Q: What surface does this nanobody cover on its target, a bacterial HNH endonuclease family protein?

Here is the target: MILLHSYLYAGGDQNELFDNDIEIEHIFPKKWQDTNYDGWLYADAESYLERLGNKIPFEKKLNIQAGNGYFGVKKVKYSDSSVYEVKCLGNYYKNDWIKDDIEKREESMIDRLISFFKENL

And the starting binder: QVQLQESGGGLVQAGGSLRLSCAASGRTSSIATMGWFRQAPGKEREFVAAINRSDGSAYDADSVKGRFAISRDNAKNTVYLQMNSLKPEDTAVYYCAADRTIYLSISPEFYAYWGQGTQVTVSS

Co-folded model of the target and the binder:
Amino acid sequence: MILLHSYLYAGGDQNELFDNDIEIEHIFPKKWQDTNYDGWLYADAESYLERLGNKIPFEKKLNIQAGNGYFGVKKVKYSDSSVYEVKCLGNYYKNDWIKDDIEKREESMIDRLISFFKENL
Amino acid sequence: QVQLQESGGGLVQAGGSLRLSCAASGRTSSIATMGWFRQAPGKEREFVAAINRSDGSAYDADSVKGRFAISRDNAKNTVYLQMNSLKPEDTAVYYCAADRTIYLSISPEFYAYWGQGTQVTVSS
């Protein structure tokens, strides 16, 4: 689902998803307690961490360089990505990645995937 | 594959108001973000405002915050820029921009589609 979405987001031509060592990046990080991510309730973090809207394919090499930190810091490395959606995310005007961003992205992902399946099934 | 057409520019006295419109045509279902940039003579193109078409969330540049408001009419594939309390420094060519990204950007390089621009001139 996640790779298919990023492929469709690029308009159906994203060889970088096949030609690179790709991992699933958690935009709100797995190690959120080890970062300066104040203001998140523990229950909310547990609920949102594994949501579809928080996960994106990202080159392993860049992901190592980006680290597990705050979104505003990580987005610098997202801008270097050849995965089109990741590059766009790296240029998001916000420096925070909060619950509303995860929910908004998840709705957009589901809509794009549903439209794809309706057109091709 | 997307065409953008601006309208509503013109000459106005300082303190006045204008409303710019940008109508999108073509493959508009792929457009998630629309916005406005402006360029004064001898300056770089600067971000003014942008809006997400699906949820209406918007972001305005600090230089126009409280004076300009972006809005959308999805039935007409149109966005509007309401410009109030206009100042001579708002004089510029205003460009409509659009992209398929849901991630609003303040950088012009992240917008794939552009209109031809409409002149706004604010006299003292």
């Amino acid at each position: 689902m996640i790779l298919l979405h990023s492929y469709l987001y690029a308009g159906g031509d994203q060889n970088e998803l096949f030609d690179n060592d790709i991992e699933i990046e958690h935009i709100f990080p797995k190690k959120w307690q080890d970062t300066n991510y104040d203001g998140w309730l523990y229950a909310d973090a547990e609920s949102y961490l594994e949501r579809l809207g928080n996960k994106i394919p990202f080159e392993k090499k860049l992901n190592i360089q980006a680290g597990n930190g705050y979104f505003g810091v990580k987005k610098v490395k997202y801008s270097d990505s050849s995965v089109y959606e990741v590059k766009c995310l790296g240029n998001y005007y916000k420096n925070d990645w909060i619950k509303d961003d995860i929910e908004k992205r998840e709705e957009s992902m589901i809509d794009r995937l549903i439209s794809f399946f309706k057109e091709n099934l | 594959q997307v065409q953008l057409q601006e309208s509503g520019g013109g000459l106005v006295q300082a303190g006045g108001s204008l409303r710019l419109s940008c109508a999108a045509s073509g493959r508009t279902s792929s457009i998630a973000t629309m916005g406005w940039f402006r360029q004064a003579p001898g300056k770089e193109r600067e971000f003014v405002a942008a809006i997400n078409r699906s949820d209406g969330s918007a972001y305005d540049a600090d230089s126009v915050k409280g004076r300009f408001a972006i809005s959308r009419d999805n039935a007409k594939n149109t966005v509007y820029l309401q410009m109030n309390s206009l100042k001579p420094e708002d004089t510029a060519v205003y460009y409509c921009a659009a992209d398929r990204t849901i991630y609003l950007s303040i950088s012009p390089e992240f917008y794939a589609y552009w209109g031809q621009g409409t002149q706004v001139t604010v006299s003292s």

A: It covers a mostly helical face and neighboring loops, using CDR2 and CDR3. Numbering runs sequentially along each chain, without an antibody scheme. All structures and outcomes here are computed, with no experiment behind them.

Q: With that design as the baseline, if I introduce Asp55Glu, Tyr59Leu, Asp99Lys and Tyr103Glu, does predicted binding go down?

A: Yes, it drops sharply, and the candidate has no reliable placement. In the baseline, Asp55 forms a salt bridge with target Lys104, Tyr59 rests on target Tyr93, and Asp99 grazes target Tyr84. Binder Tyr103, in CDR3, nestles among target Tyr9, Cys88, Leu89, Tyr92 and Trp97, hydrogen bonding to Glu85 and Arg105. A charge in that largely hydrophobic pocket is plausibly costly, though no edit is isolated.

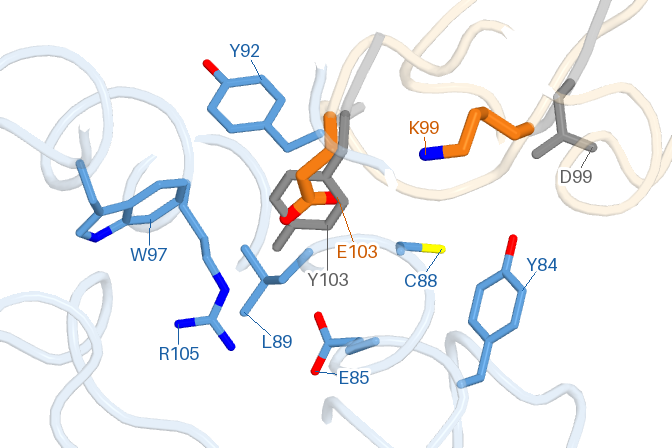
Tyr103Glu and Asp99Lys, with old side chains gray and new ones orange, near target Tyr84, Glu85 and Arg105 in blue. These views use one predicted model apiece and draw its polar contacts as dashes; some don't hold up in repeat predictions, and the text doesn't count them.

Q: With Asp99Ser, Ile102Val, Tyr103Asp and Phe110Ile, is the binder predicted to become less sticky?

A: Yes, far less sticky, with no dependable pose. Besides Tyr103, this CDR3 candidate replaces Ile102, which lies against target Arg105 and Ser108, and Phe110, which meets target Lys87 and Asn91. Losing so much nonpolar surface may explain it.

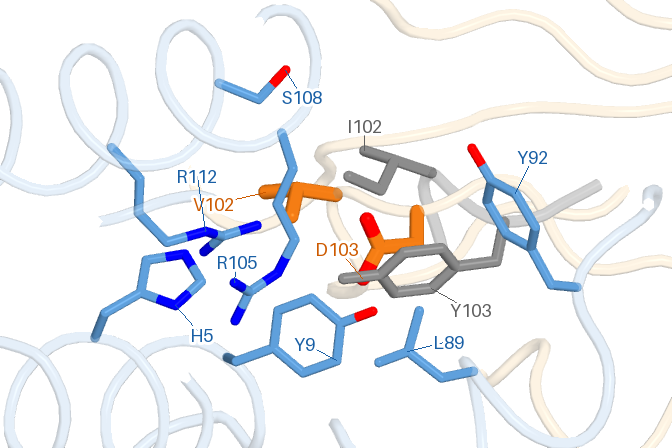
Tyr103Asp and Ile102Val with target Tyr9, Arg105 and Ser108.

Q: What is the expected affinity change for Asp55Glu, Tyr59Glu, Arg100His and Tyr103Ala?

A: A large decrease, and the binder's position becomes uncertain. The candidate replaces Arg100, which hydrogen bonds to the backbone of target Ala10, and again removes the pocket tyrosine. The causes remain entangled.

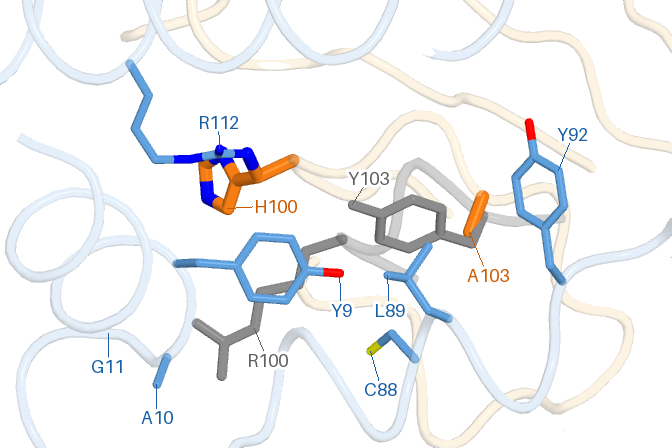
Tyr103Ala and Arg100His with target Tyr9, Ala10 and Tyr92.

Q: Relative to the baseline, would Tyr103Val alone be expected to raise or lower binding?

A: Lower it, most likely by a lot. This edit is enough to leave no convincing complex. Valine is hydrophobic, but presumably too short to fill the pocket, and it has no hydroxyl for target Glu85 and Arg105.

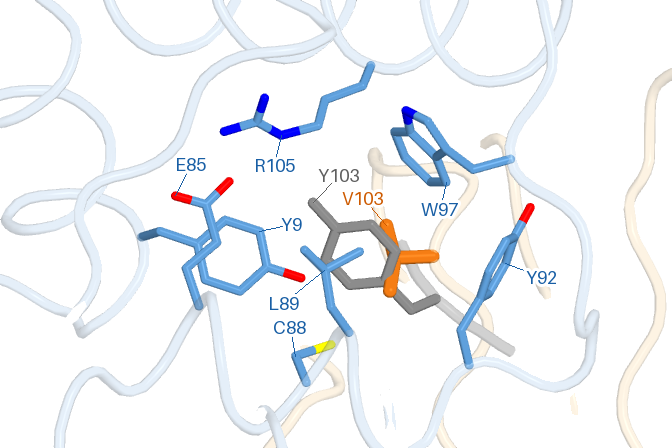
Tyr103Val with target Glu85, Leu89, Trp97 and Arg105.

Q: Is predicted binding gained or reduced with Tyr59Leu and Tyr103Gly?

A: Greatly reduced, with no settled pose. The candidate gives up the ring against target Tyr93 and the whole side chain in the pocket. Given the valine result, the latter probably suffices.

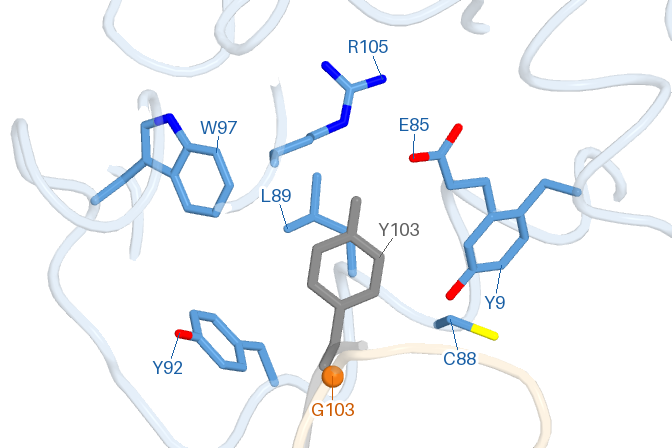
Tyr103Gly, laid onto the baseline's pose, with target Tyr9, Glu85 and Arg105.

Q: So if I introduce Ile102Tyr, does modelled binding go down?

A: Yes, it drops. This CDR3 position keeps its backbone hydrogen bond to target Tyr9, and the ring extends its packing to target Lys104. Binder Arg100 gains a backbone bond to target Arg112, and Thr101 gains packing against target Tyr9 and Tyr84. However, Thr101's hydrogen bond to Tyr9 and Asp55's salt bridge disappear, suggesting that the extra bulk unsettles its neighbors.

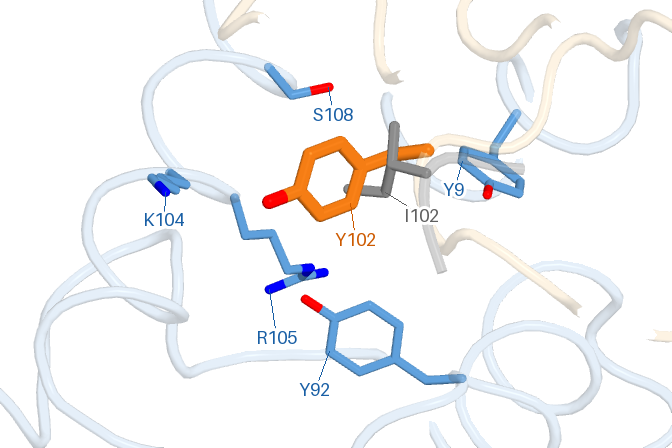
Ile102Tyr with target Tyr9, Lys104, Arg105 and Ser108.

Q: With Asp55Thr, does the modelled binder become less sticky?

A: No, it becomes stickier, so this candidate is the new baseline. The CDR2 residue gives up its salt bridge but still touches target Lys104, and now Glu107 too. Hydrogen bonds appear from binder Ser29 to target Glu119, binder Asn52 to target Ser108, and binder Ser54 to target Asp111. A neutral side chain may let the loop settle near these acidic residues.

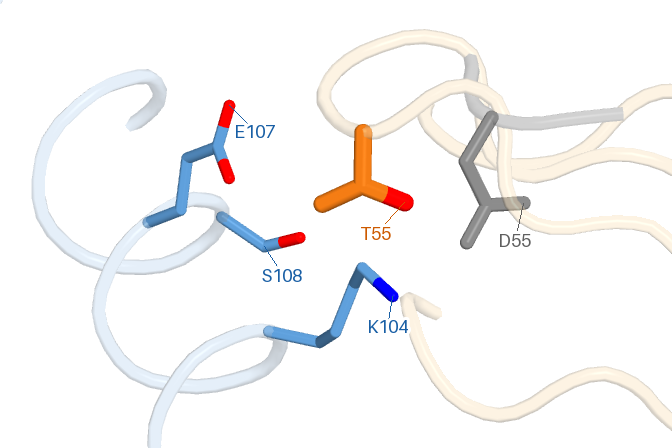
Asp55Thr with target Lys104, Glu107 and Ser108.

Q: What affinity change is expected for Ser29Arg, Ala32Ile, Tyr103Trp and Leu104Val?

A: A steep decrease, and no trustworthy pose emerges. In CDR1, the candidate replaces the serine bonded to target Glu119 and enlarges an alanine skimming target Arg112. In CDR3, it shortens the leucine against target Tyr93, while tryptophan may be too wide for the pocket. Any of these could contribute.

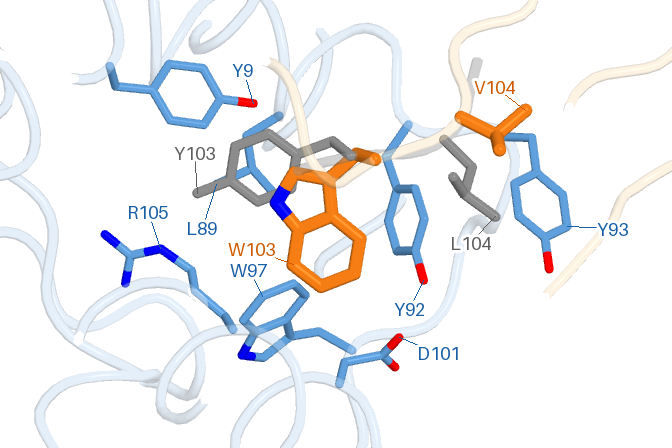
Tyr103Trp and Leu104Val with target Tyr92, Tyr93 and Trp97.

Q: Would Leu104Tyr be expected to raise or lower binding?

A: Lower it, most likely severely. Binder Leu104 leans on target Tyr93, and their backbones share a hydrogen bond. With tyrosine the binder cannot be placed reliably, perhaps because a large ring obstructs that close approach.

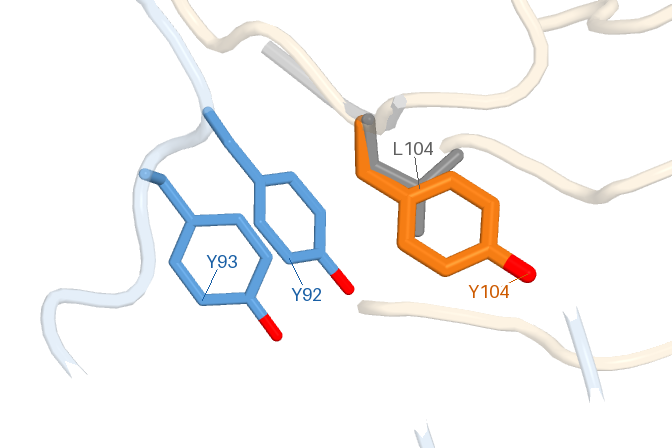
Leu104Tyr with target Tyr92 and Tyr93.

Q: Is computed binding gained or reduced with Ser105Tyr and Ser107Thr?

A: Much reduced, leaving the pose unresolved. In the baseline's CDR3, Ser105 hydrogen bonds to target Asn91, which Ser107 only brushes. Crowding there is plausible, though neither edit is seen alone.

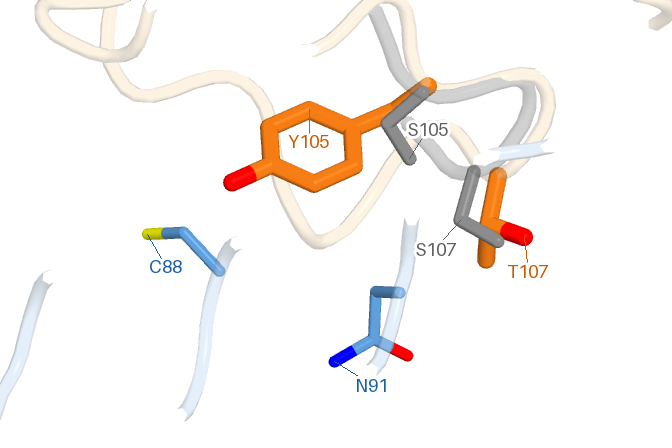
Ser105Tyr and Ser107Thr with target Cys88 and Asn91.

Q: If I introduce Tyr59Asn, does predicted binding go down?

A: Yes, it falls. The CDR2 asparagine still touches target Tyr93, and binder Arg100 gains packing with target Tyr9, but binder Leu104 loses its backbone bond to Tyr93. A more hydrophobic side chain may keep that junction aligned.

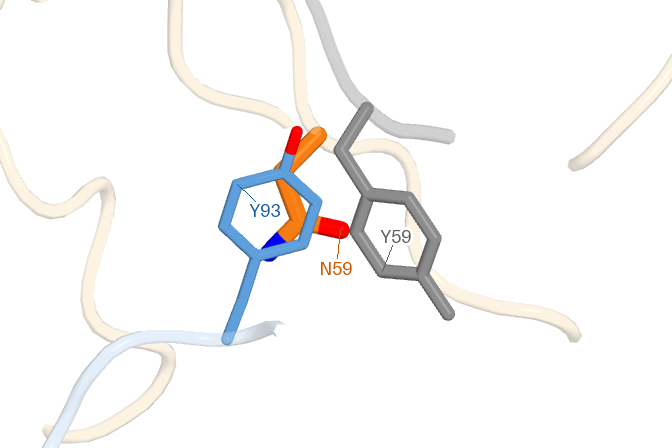
Tyr59Asn with target Tyr93.

Q: With Asn52Gly and Ser107Ala, is the binder expected to become less sticky?

A: Yes, less sticky. Glycine forfeits the hydrogen bond to target Ser108, and alanine the faint contact with target Asn91. Binder Ser54 also lets go of target Asp111, and Thr55 of target Glu107. That suggests Asn52 steadies CDR2, although the edits come together.

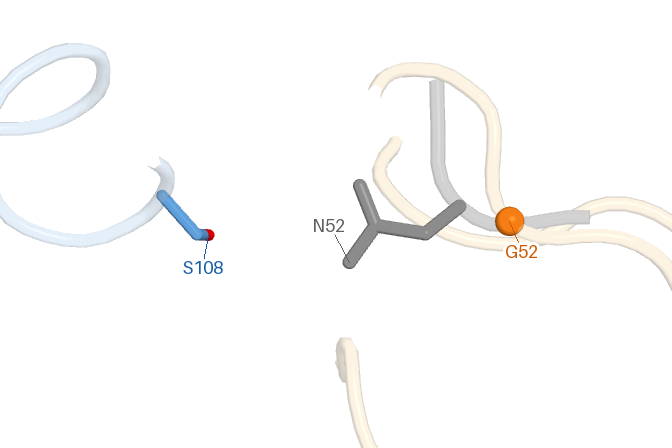
Asn52Gly with target Ser108.

Q: What is the expected affinity change for Thr55Asp with Tyr59Leu?

A: A decrease. The salt bridge to target Lys104 returns and leucine still meets target Tyr93, but binder Ser29, Asn52 and Ser54 lose their hydrogen bonds. This mirrors Asp55Thr, pointing to the aspartate without clearing the leucine.

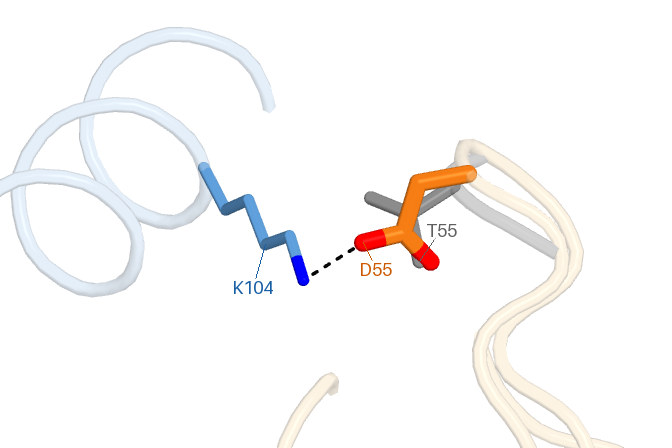
Thr55Asp with target Lys104, the old binder laid onto the new pose.

Q: Would Ala32Val and Asp99Glu be expected to raise or lower binding?

A: Lower it, most likely by a wide margin. The longer glutamate gains a hydrogen bond to target Tyr84, while valine still just skims target Arg112. Meanwhile binder Ser29 and Asn52 lose their bonds, and Ser54 its packing against target Asp111. The added bulk may shift the binder off those contacts.

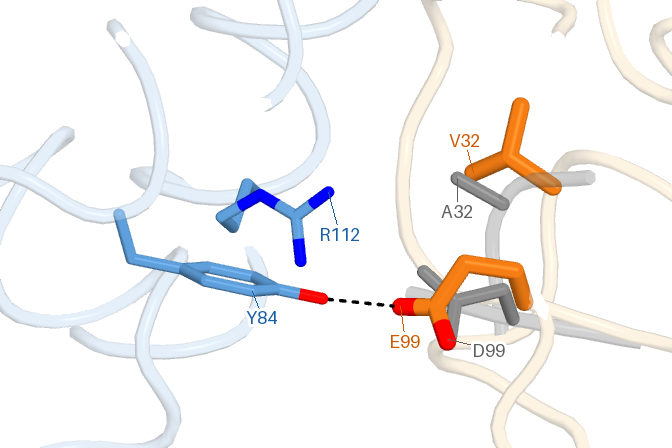
Asp99Glu and Ala32Val with target Tyr84 and Arg112.

Q: Is predicted binding gained or reduced with Ser54Asn and Tyr103Arg?

A: Sharply reduced, with no credible placement. The candidate enlarges the serine bonded to target Asp111 and swaps the pocket's ring for a flexible, charged chain. That swap probably matters, as every replacement of Tyr103 so far accompanies a large predicted loss.

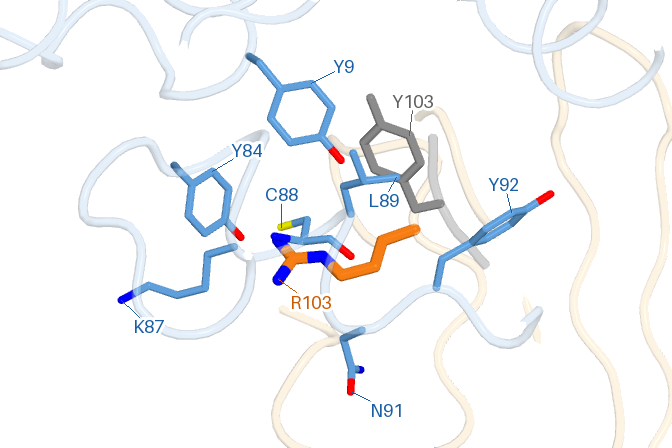
Tyr103Arg, laid onto the baseline's pose, with target Tyr9, Cys88 and Tyr92.

Q: If I introduce Ser57Gln and Leu104Ile, does computed binding go down?

A: No, it goes up, and both edits join the baseline. In CDR2, Ser57 hardly reaches target Lys104, whereas glutamine lies against it and hydrogen bonds to target Tyr92 and Tyr93. Isoleucine preserves leucine's packing and backbone bond with Tyr93. Glutamine's reach is a plausible explanation, but either edit could contribute.

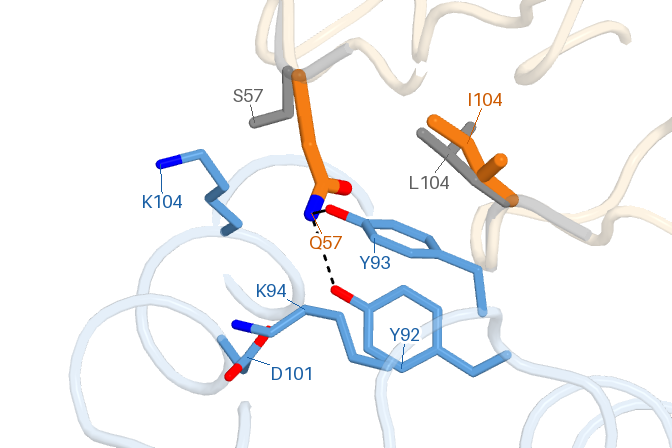
Leu104Ile and Ser57Gln with target Tyr92, Tyr93 and Lys104.

Q: With Ser30Arg, Asp99Ser, Arg100Pro and Thr101Gly, is the binder predicted to become less sticky?

A: No, stickier, and these edits carry forward. Binder position 30 trades a backbone bond to target Arg112 for a brush with Gly11, and position 99 leaves target Tyr84. Pro100 keeps the backbone bond to Arg112 but loses arginine's bonds to the target backbone at Leu8 and Tyr9. Gly101 loses threonine's bond to target Tyr9 and packing against Cys88. The contacts don't explain the gain; proline and glycine might favor the loop's bound shape.

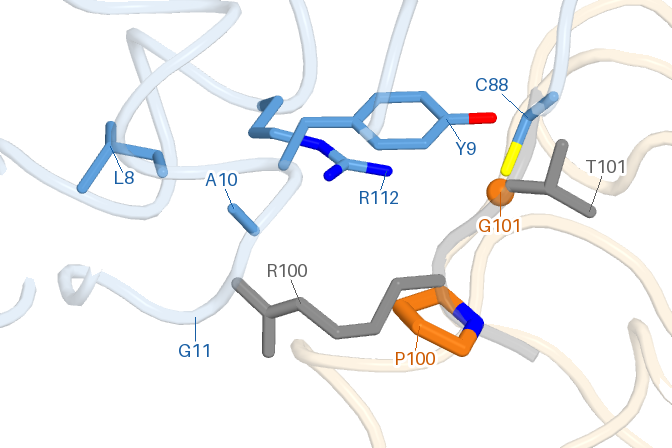
Arg100Pro and Thr101Gly with target Leu8, Tyr9 and Arg112.

Q: What affinity change is expected for Ala58Tyr and Ile104Leu?

A: A decrease, so the baseline stands. The CDR2 tyrosine only grazes target Tyr93, as alanine does, and leucine keeps isoleucine's contacts. Binder Ser54 loses packing against target Ser108, but the contacts don't reveal which edit is responsible.

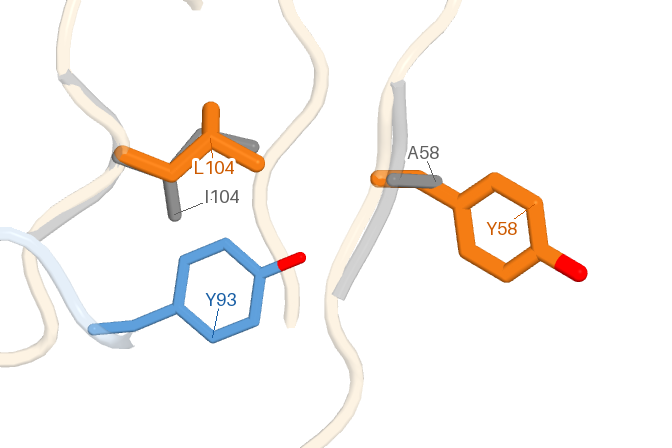
Ile104Leu and Ala58Tyr with target Tyr93.

Q: Which design comes out best?

A: The one carrying Ser30Arg, Asp55Thr, Ser57Gln, Asp99Ser, Arg100Pro, Thr101Gly and Leu104Ile. It is predicted to bind far better than the start, with a confidently modelled interface.

Its sequence is: QVQLQESGGGLVQAGGSLRLSCAASGRTSRIATMGWFRQAPGKEREFVAAINRSTGQAYDADSVKGRFAISRDNAKNTVYLQMNSLKPEDTAVYYCAASPGIYISISPEFYAYWGQGTQVTVSS

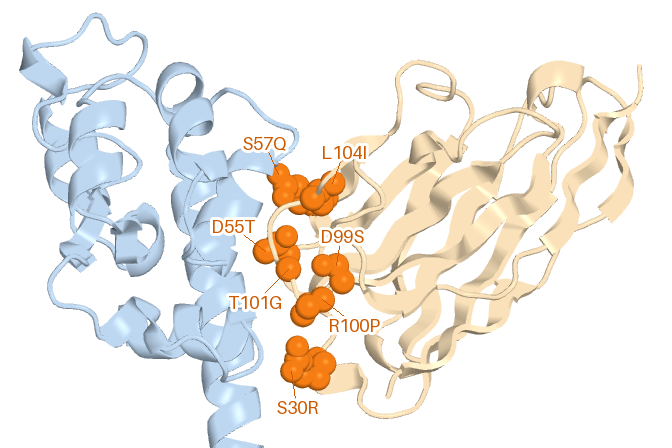
The final complex, with the target pale blue, the binder pale orange and side chains that differ from the start as orange spheres.

Q: What does this target want from a binder?

A: The predictions favor tyrosine at binder position 103, filling the pocket and bonding to target Glu85 and Arg105. Beside it they favor aliphatic Ile102 and Ile104, whose backbones bond to target Tyr9 and Tyr93. Binder Tyr59 supports the Tyr93 contact, while Ser105 and Phe110 meet target Asn91.

Elsewhere they favor neutral polar binder residues: Ser29, Asn52, Ser54 and Thr55 along the helical face, and Gln57 reaching the target's tyrosine loop. They disfavor replacing Tyr103, putting tyrosine at 102 or 104, asparagine at 59 or aspartate at 55, and, less certainly, adding bulk at 32, 99, 105 or 107.